Tuning a nanobody against a Pseudomonas response regulator

A tryptophan sits in a target loop right after a proline, close to a helix bearing two isoleucines and a phenylalanine. This site belongs to a Pseudomonas response regulator containing CheY-like receiver, AAA-type ATPase and DNA-binding domains. All structures and outcomes here are computed, and none is confirmed by experiment.

Target sequence: MDGATFKETDVLVKRRVMVVEDEPIIREFVCELLNAEGYEIEDYESADEAFGCLQDHADKIDLLITDIRMPGELDGADLTNLVLDHWPSIRVIVMSGHETPETAGIASRVAFLPKPWSIGQLIDSVYDVTSQPAVTH

Starting nanobody: QVQLQESGGGLVQAGGSLRLSCAASGSISSNNIMGWYRQAPGKEREFVAAIHSEGIAAYADSVKGRFTISRDNAKNTVYLQMNSLKPEDTAVYYCAVALLTGENEDYWGQGTQVTVSS

Computed backbone of the complex, before any changes:
């Protein structure tokens, strides 16, 4: 041993999270909270903007967190379905107050975070989804 | 509906302190996020700080270590303690609340002026 041990985690690759939320105070709070938990964050006010950016760098995104209902051409359910179809390695968490993935028309099973969420619910959901393989049921 | 009433703004010299308050009334969910934004003349409105009803706070980088957000849930009131104030902190400070009810509603105060002289 040369005196320095090089662990497999010494070259840390932070998980990159895309947050899509039209309400600015919610979006800013979630971004700052997750940044403090060690994630790299990018955020968008609309599903339309988020989808456009995914076409450029989806391979760098590990997790999408999106609200279901947002103004624009696409809403969060549309975005989720597009992501699951085009980039199945991206994990998805959907935030909703009144809808389930089924009532929102989401084609596949995704993690669901009901509003009003607690801090623990949000952090646990992100941890659970990012510590498991993308492929599933 | 939610109504927000801000107070505590004013004129202060650089290095000084101010404490802003914002009381919320009306139909307020038990889990919510309250916070502060600010807008200086000729600039876009920018995030300052927010606090969840469970007490976890988030801050913009420009104010970390100088500003402290807190809340009194019994009064539905949020506070912003602003220390070590700089001229670039001069702005109208807006209180905001997001109810986290799934209806995508947020509410904004009318703002309170903070002026930091050099």
């Amino acid at each position: 041993m040369d005196g320095a041990t090089f662990k497999e985690t010494d070259v840390l690759v932070k998980r990159r999270v895309m947050v899509v939320e039209d309400e600015p105070i919610i979006r800013e709070f979630v971004c700052e909270l997750l940044n403090a938990e060690g994630y790299e964050i990018e955020d968008y006010e609309s599903a339309d903007e988020a989808f456009g950016c995914l076409q450029d760098h989806a391979d760098k995104i590990d997790l999408l967190i999106t609200d279901i209902r947002m103004p624009g051409e696409l809403d969060g359910a549309d975005l989720t379905n597009l992501v699951l179809d085009h980039w199945p390695s991206i994990r998805v968490i959907v935030m909703s107050g009144h809808e389930t993935p089924e009532t929102a028309g989401i084609a596949s099973r995704v993690a669901f975070l009901p509003k009003p969420w607690s801090i623990g619910q949000l952090i646990d959901s992100v941890y659970d989804v990012t510590s498991q393989p993308a492929v599933t049921h | 509906q939610v109504q927000l009433q801000e107070s505590g703004g004013g004129l202060v010299q650089a290095g000084g302190s101010l404490r802003l308050s914002c009381a919320a009334s009306g139909s307020i969910s038990s889990n919510n996020i309250m916070g502060w934004y600010r807008q200086a003349p000729g600039k876009e409105r920018e995030f300052v700080a927010a606090i969840h009803s469970e007490g976890i706070a988030a801050y913009a980088d420009s104010v970390k270590g100088r500003f402290t957000i807190s809340r009194d849930n019994a009064k539905n009131t949020v506070y912003l303690q602003m220390n070590s104030l700089k001229p670039e902190d001069t702005a109208v400070y807006y209180c905001a609340v997001a109810l986290l009810t799934g209806e995508n509603e947020d509410y904004w105060g009318q703002g309170t002026q903070v002026t930091v002289s050099s």

Numbering runs sequentially along each chain, not by an antibody scheme. Every substitution is in the binder, and each mutant is built from and compared with the current lead, initially this starting nanobody.

Problem: G102 in CDR3 only grazes target G97 and K115. What does G102D do?

Solution: Predicted binding is stronger, and this mutant becomes the current lead. The aspartate hydrogen-bonds to the backbone of target G97 and H98. A polar side chain may settle this loop better than flexible glycine.

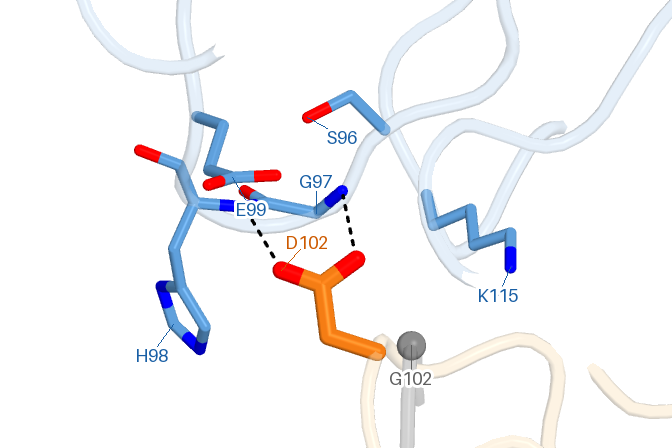
G102D near target G97, H98 and K115, with the old side chain gray, the new one orange and target residues blue. In every panel, a dashed line is a polar contact in that particular model; the description keeps to bonds found in a majority of the models.

Problem: D102 now bonds to the backbone of target G97 and H98. How does D102Y fare?

Solution: It ranks lower, so aspartate stays. Tyrosine touches both residues without those hydrogen bonds, suggesting that aromatic bulk suits this spot poorly.

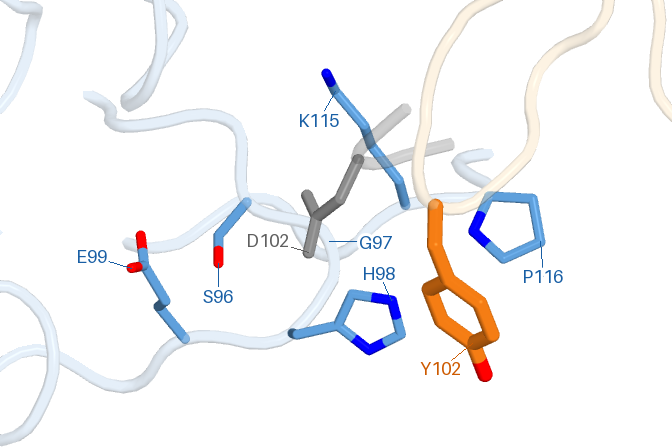
D102Y near target G97, H98 and E99.

Problem: E54 in CDR2 touches target S118 and bonds to the I119 backbone. What follows from E54Q?

Solution: Predicted binding is unchanged, and E54 stays. Glutamine makes the same contacts, so the charge seems dispensable.

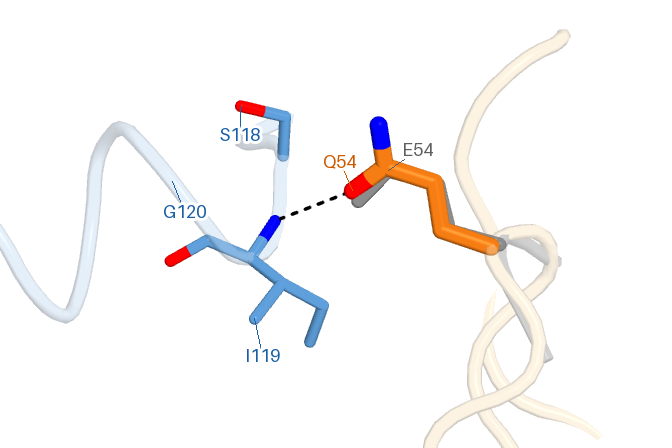
E54Q beside target S118, I119 and G120.

Problem: A96 in CDR3 brushes target I25, while D102 bonds to target G97 and H98. What about A96F+D102Y?

Solution: Predicted binding is much weaker, and both are dropped. F96 meets target I25, but binder I33 loses target I25 and I26, and the hydrogen bonds from 102 vanish. Since D102Y alone costs less, phenylalanine probably adds harm by crowding its neighbours.

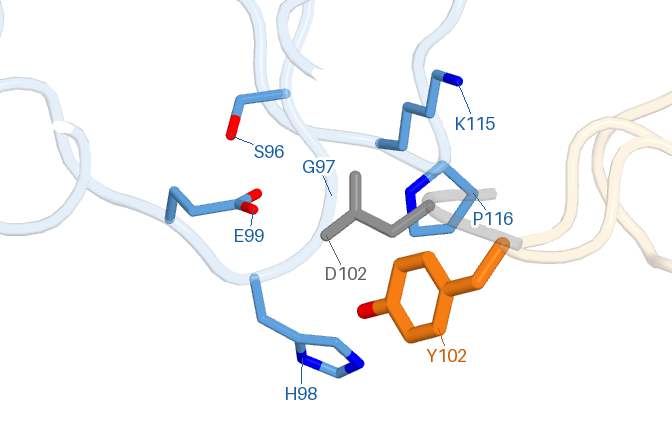
D102Y, from the paired substitutions, near target G97 and H98.

Problem: I56 in CDR2 rests against target F29 and I119, and the backbone of T101 in CDR3 bonds to target K115. How does I56W+T101R compare?

Solution: It ranks higher, and both join the current lead. W56 keeps the old contacts and adds target E32, L33 and A36, while R101 hardly reaches K115. The broad ring covering the helix is the likelier cause, though neither substitution is tested alone.

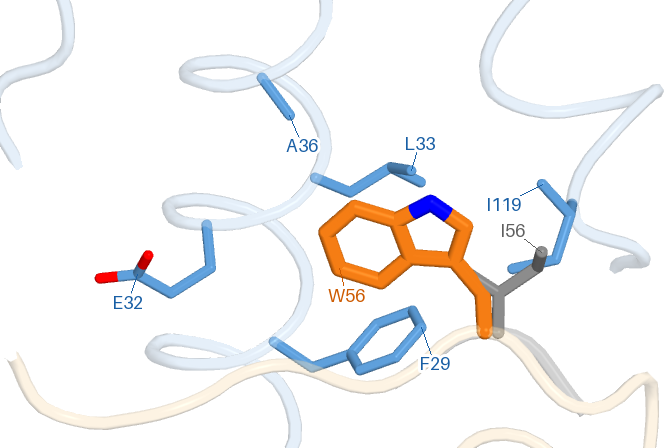
I56W among target F29, E32, L33, A36 and I119.

Problem: In this lead, A50 in CDR2 touches target I25, and D102 touches target H98. What does A50G+D102N do?

Solution: Predicted binding is reduced, so neither is kept. G50 only skims target F29, and N102 only skims G97 and H98. Either loosened contact could be responsible.

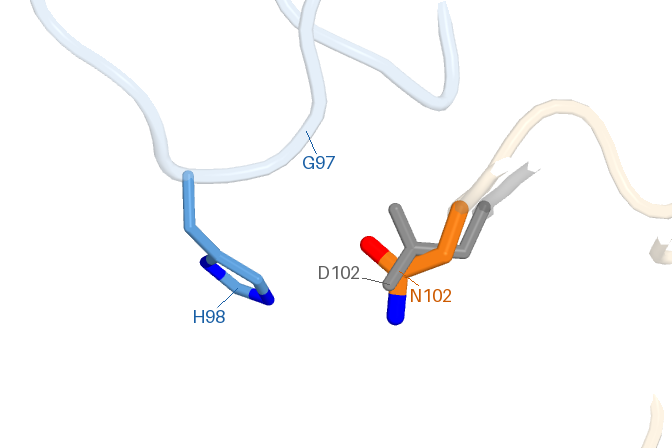
D102N near target G97 and H98.

Problem: L99 in CDR3 has marginal contact with target P116. Does L99F change anything?

Solution: The mutant ranks about level, and leucine remains. Phenylalanine merely brushes target I26, so this position appears peripheral.

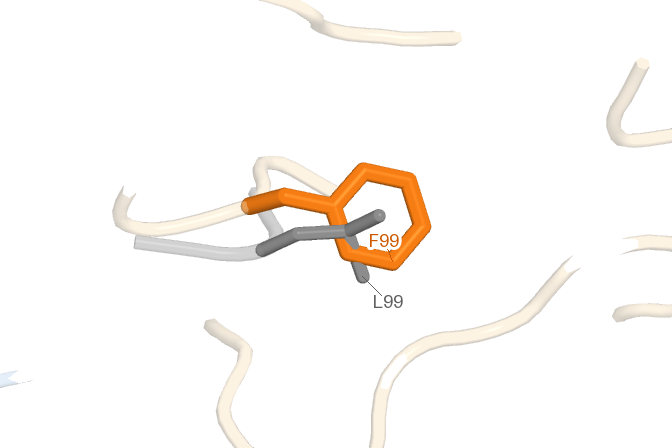
L99F, with no target residue near enough to draw.

Problem: L100 in CDR3 lies against target I26, P116 and W117. What happens with L100M?

Solution: This mutant is expected to be a stronger binder and becomes the current lead. Methionine keeps P116 and W117 and trades I26 for K115. Its long, flexible chain may follow that target loop more closely.

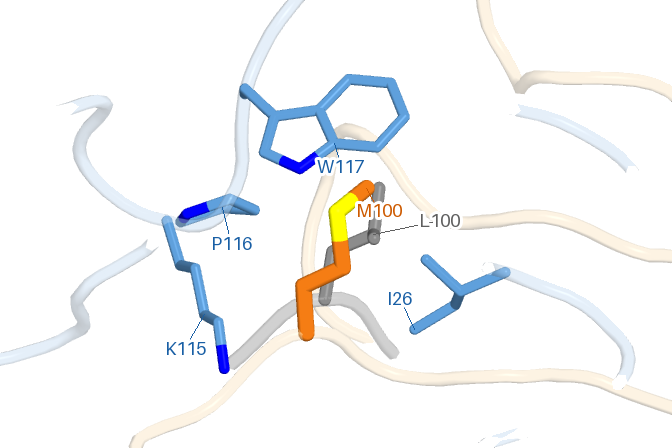
L100M among target I26, K115, P116 and W117.

Problem: A98 in CDR3 contacts target I25 and I26. How does A98V fare?

Solution: Predicted binding is unchanged, and alanine stays. Valine also reaches target E23, but binder I33 loses target I26, so gains and losses may cancel.

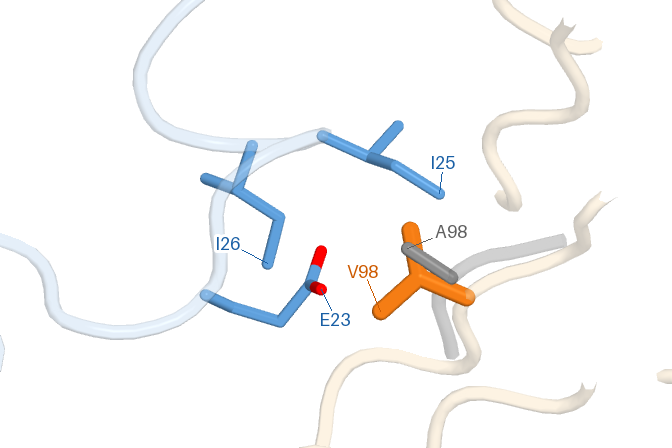
A98V beside target E23, I25 and I26.

Problem: S30 in CDR1 grazes target P116, while N104 in CDR3 hydrogen-bonds to target E21, D67 and K115. What follows from S30T+N104D?

Solution: The ranking holds steady, and neither is adopted. T30 has no stable target contact, and D104 loses those bonds, only brushing target E23. The contacts do not explain why this costs so little.

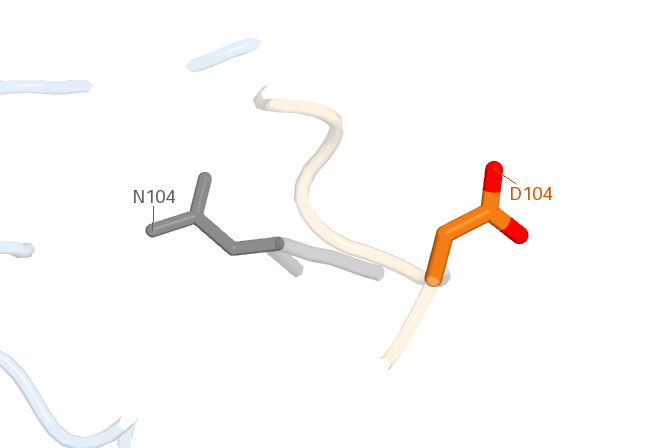
N104D, with the old binder overlaid on the new pose and no target residue near enough to draw.

Problem: N31 in CDR1 bonds to the backbone of target P116 and touches W117. What does N31Q do?

Solution: Predicted binding is similar, so N31 remains. Glutamine still touches P116 but loses the bond and W117, which suggests neither contact is essential.

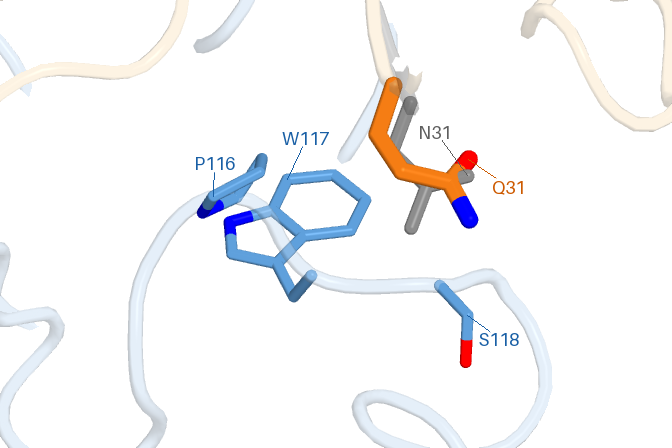
N31Q near target P116, W117 and S118.

Problem: D106 in CDR3 sits against target E23, another negative charge. How does D106R compare?

Solution: It ranks about the same and is not kept. Arginine forms a salt bridge with E23, but binder A96 and A98 lose target I25, perhaps offsetting it.

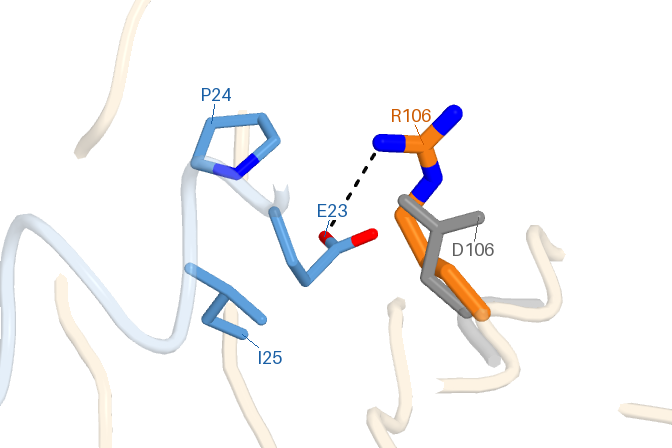
D106R beside target E23, P24 and I25.

Problem: D102 now touches target R69 and bonds to the backbone and side chain of H98. What about D102S?

Solution: Predicted binding is unchanged, and aspartate stays. Serine gives up those contacts, while its backbone bonds to target K115. Apparently another polar arrangement serves equally well, without a charge.

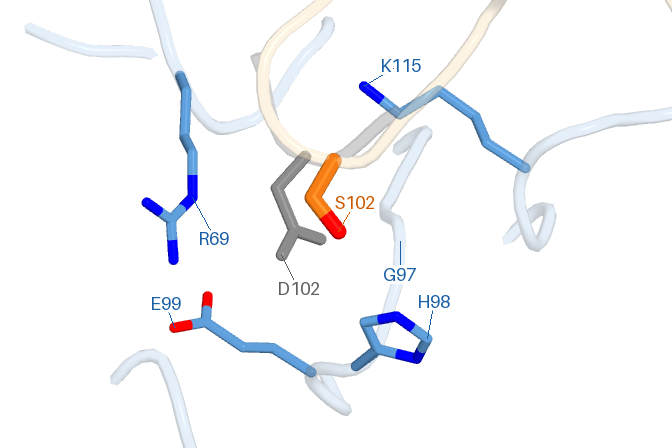
D102S near target R69, H98 and K115.

Problem: I33 in CDR1 meets target I25, I26 and F29, and D106 adjoins target E23. What happens with I33V+D106G?

Solution: The pair ties with the current lead and is set aside. Valine keeps the same hydrophobic partners, and the glycine backbone bonds to E23. Removing the like charge brings no evident gain in this combination.

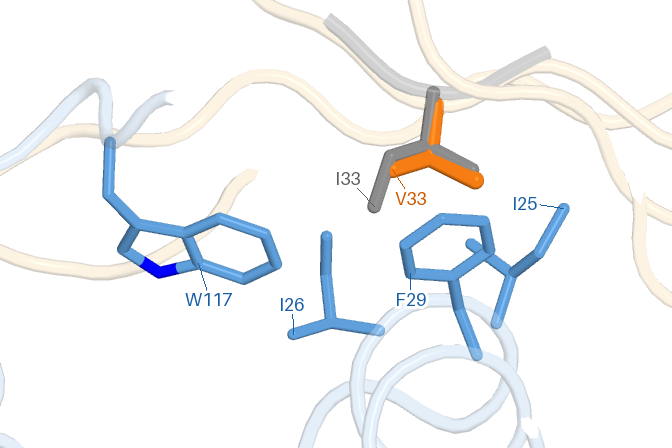
I33V among target I25, I26, F29 and W117.

Problem: With D102 contacting target R69 and H98, how does D102E fare?

Solution: Predicted binding is comparable, and D102 remains. Glutamate bonds to the backbone of target G97, H98 and E99, but repulsion from E99 may cancel any benefit.

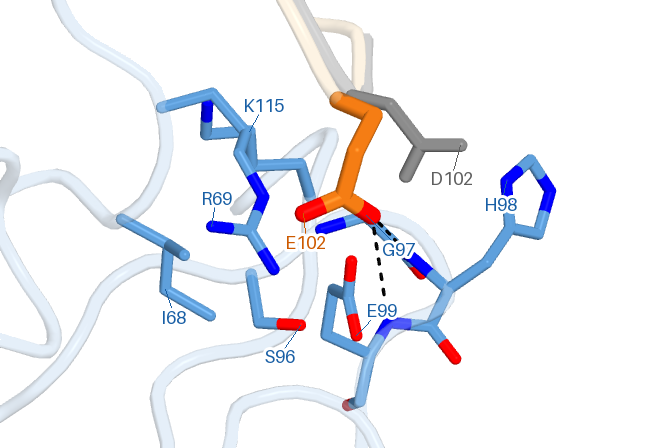
D102E near target G97, H98, E99 and K115.

Problem: A50 now only skims target F29. What does A50L do?

Solution: It ranks about equal, so alanine stays. Leucine reaches target I25, E28 and F29, while binder I33 loses I25. The added bulk may simply redistribute the packing.

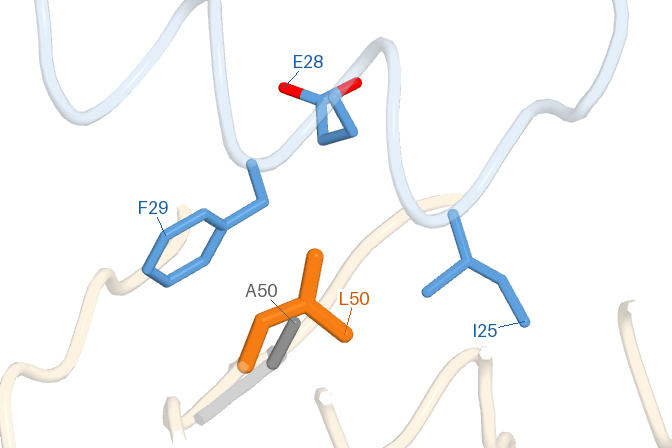
A50L beside target I25, E28 and F29.

Problem: A58 in CDR2 touches target E32. What follows from A58V?

Solution: Predicted binding is unchanged, and valine is not adopted. It adds target F29 and L33, but binder W56 loses E32 and A36, as though the neighbours compete for one surface.

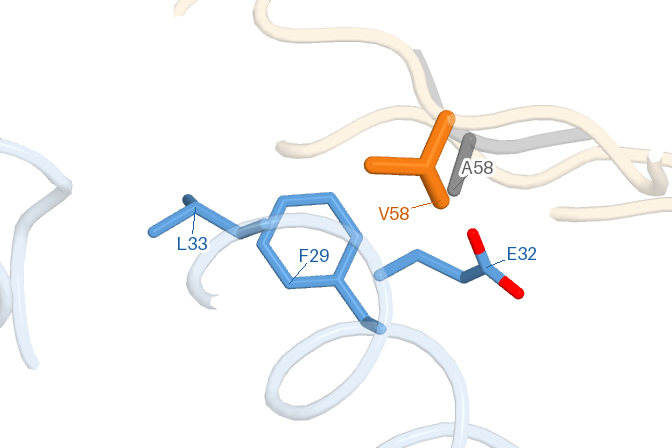
A58V beside target F29, E32 and L33.

Problem: M100 lies along target K115, P116 and W117. How does M100V compare?

Solution: It is expected to be a weaker binder, so methionine stays. Valine gains target I26 but loses P116, and binder H52 no longer rests against target W117. A short, branched side chain probably cannot span this loop.

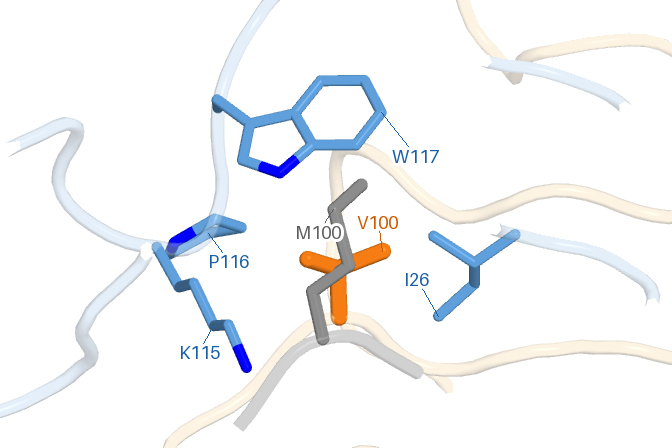
M100V among target I26, K115, P116 and W117.

The best design is G102D+I56W+T101R+L100M. Its predicted binding is far stronger than that of the starting nanobody, and its interface is modelled with confidence.

Final sequence: QVQLQESGGGLVQAGGSLRLSCAASGSISSNNIMGWYRQAPGKEREFVAAIHSEGWAAYADSVKGRFTISRDNAKNTVYLQMNSLKPEDTAVYYCAVALMRDENEDYWGQGTQVTVSS

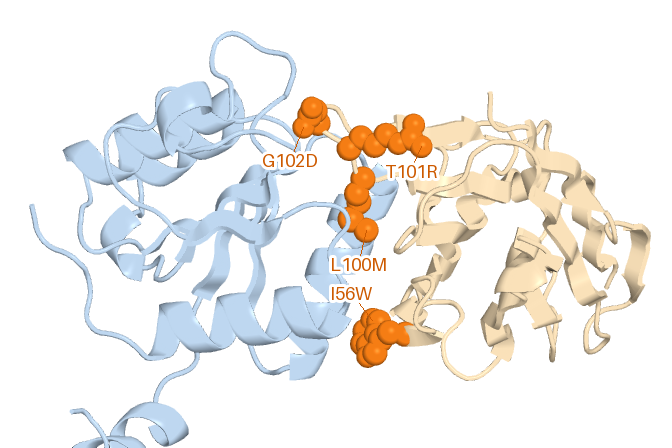
The final complex, with the target pale blue, the binder pale orange and side chains that differ from the start as orange spheres.

The predictions favor hydrophobic coverage of the target helix and the tryptophan loop. Binder I33, Y37, A96 and A98 gather around target I25, while binder H52 and E54 bond to the backbone of target W117 and I119. Position 100 does best with long, flexible methionine. A broad aromatic at 56 covers target F29, L33 and A36, although its benefit is seen only together with R101. At 102 the predictions favor a polar residue, with aspartate, serine and glutamate performing alike.

They disfavor tyrosine or glycine at 102, valine at 100, the pair A50G+D102N and especially A96F+D102Y. Extra aliphatic bulk at 50, 58 or 98 and a salt bridge from 106 bring no predicted gain, so weigh each new contact against those its neighbours lose.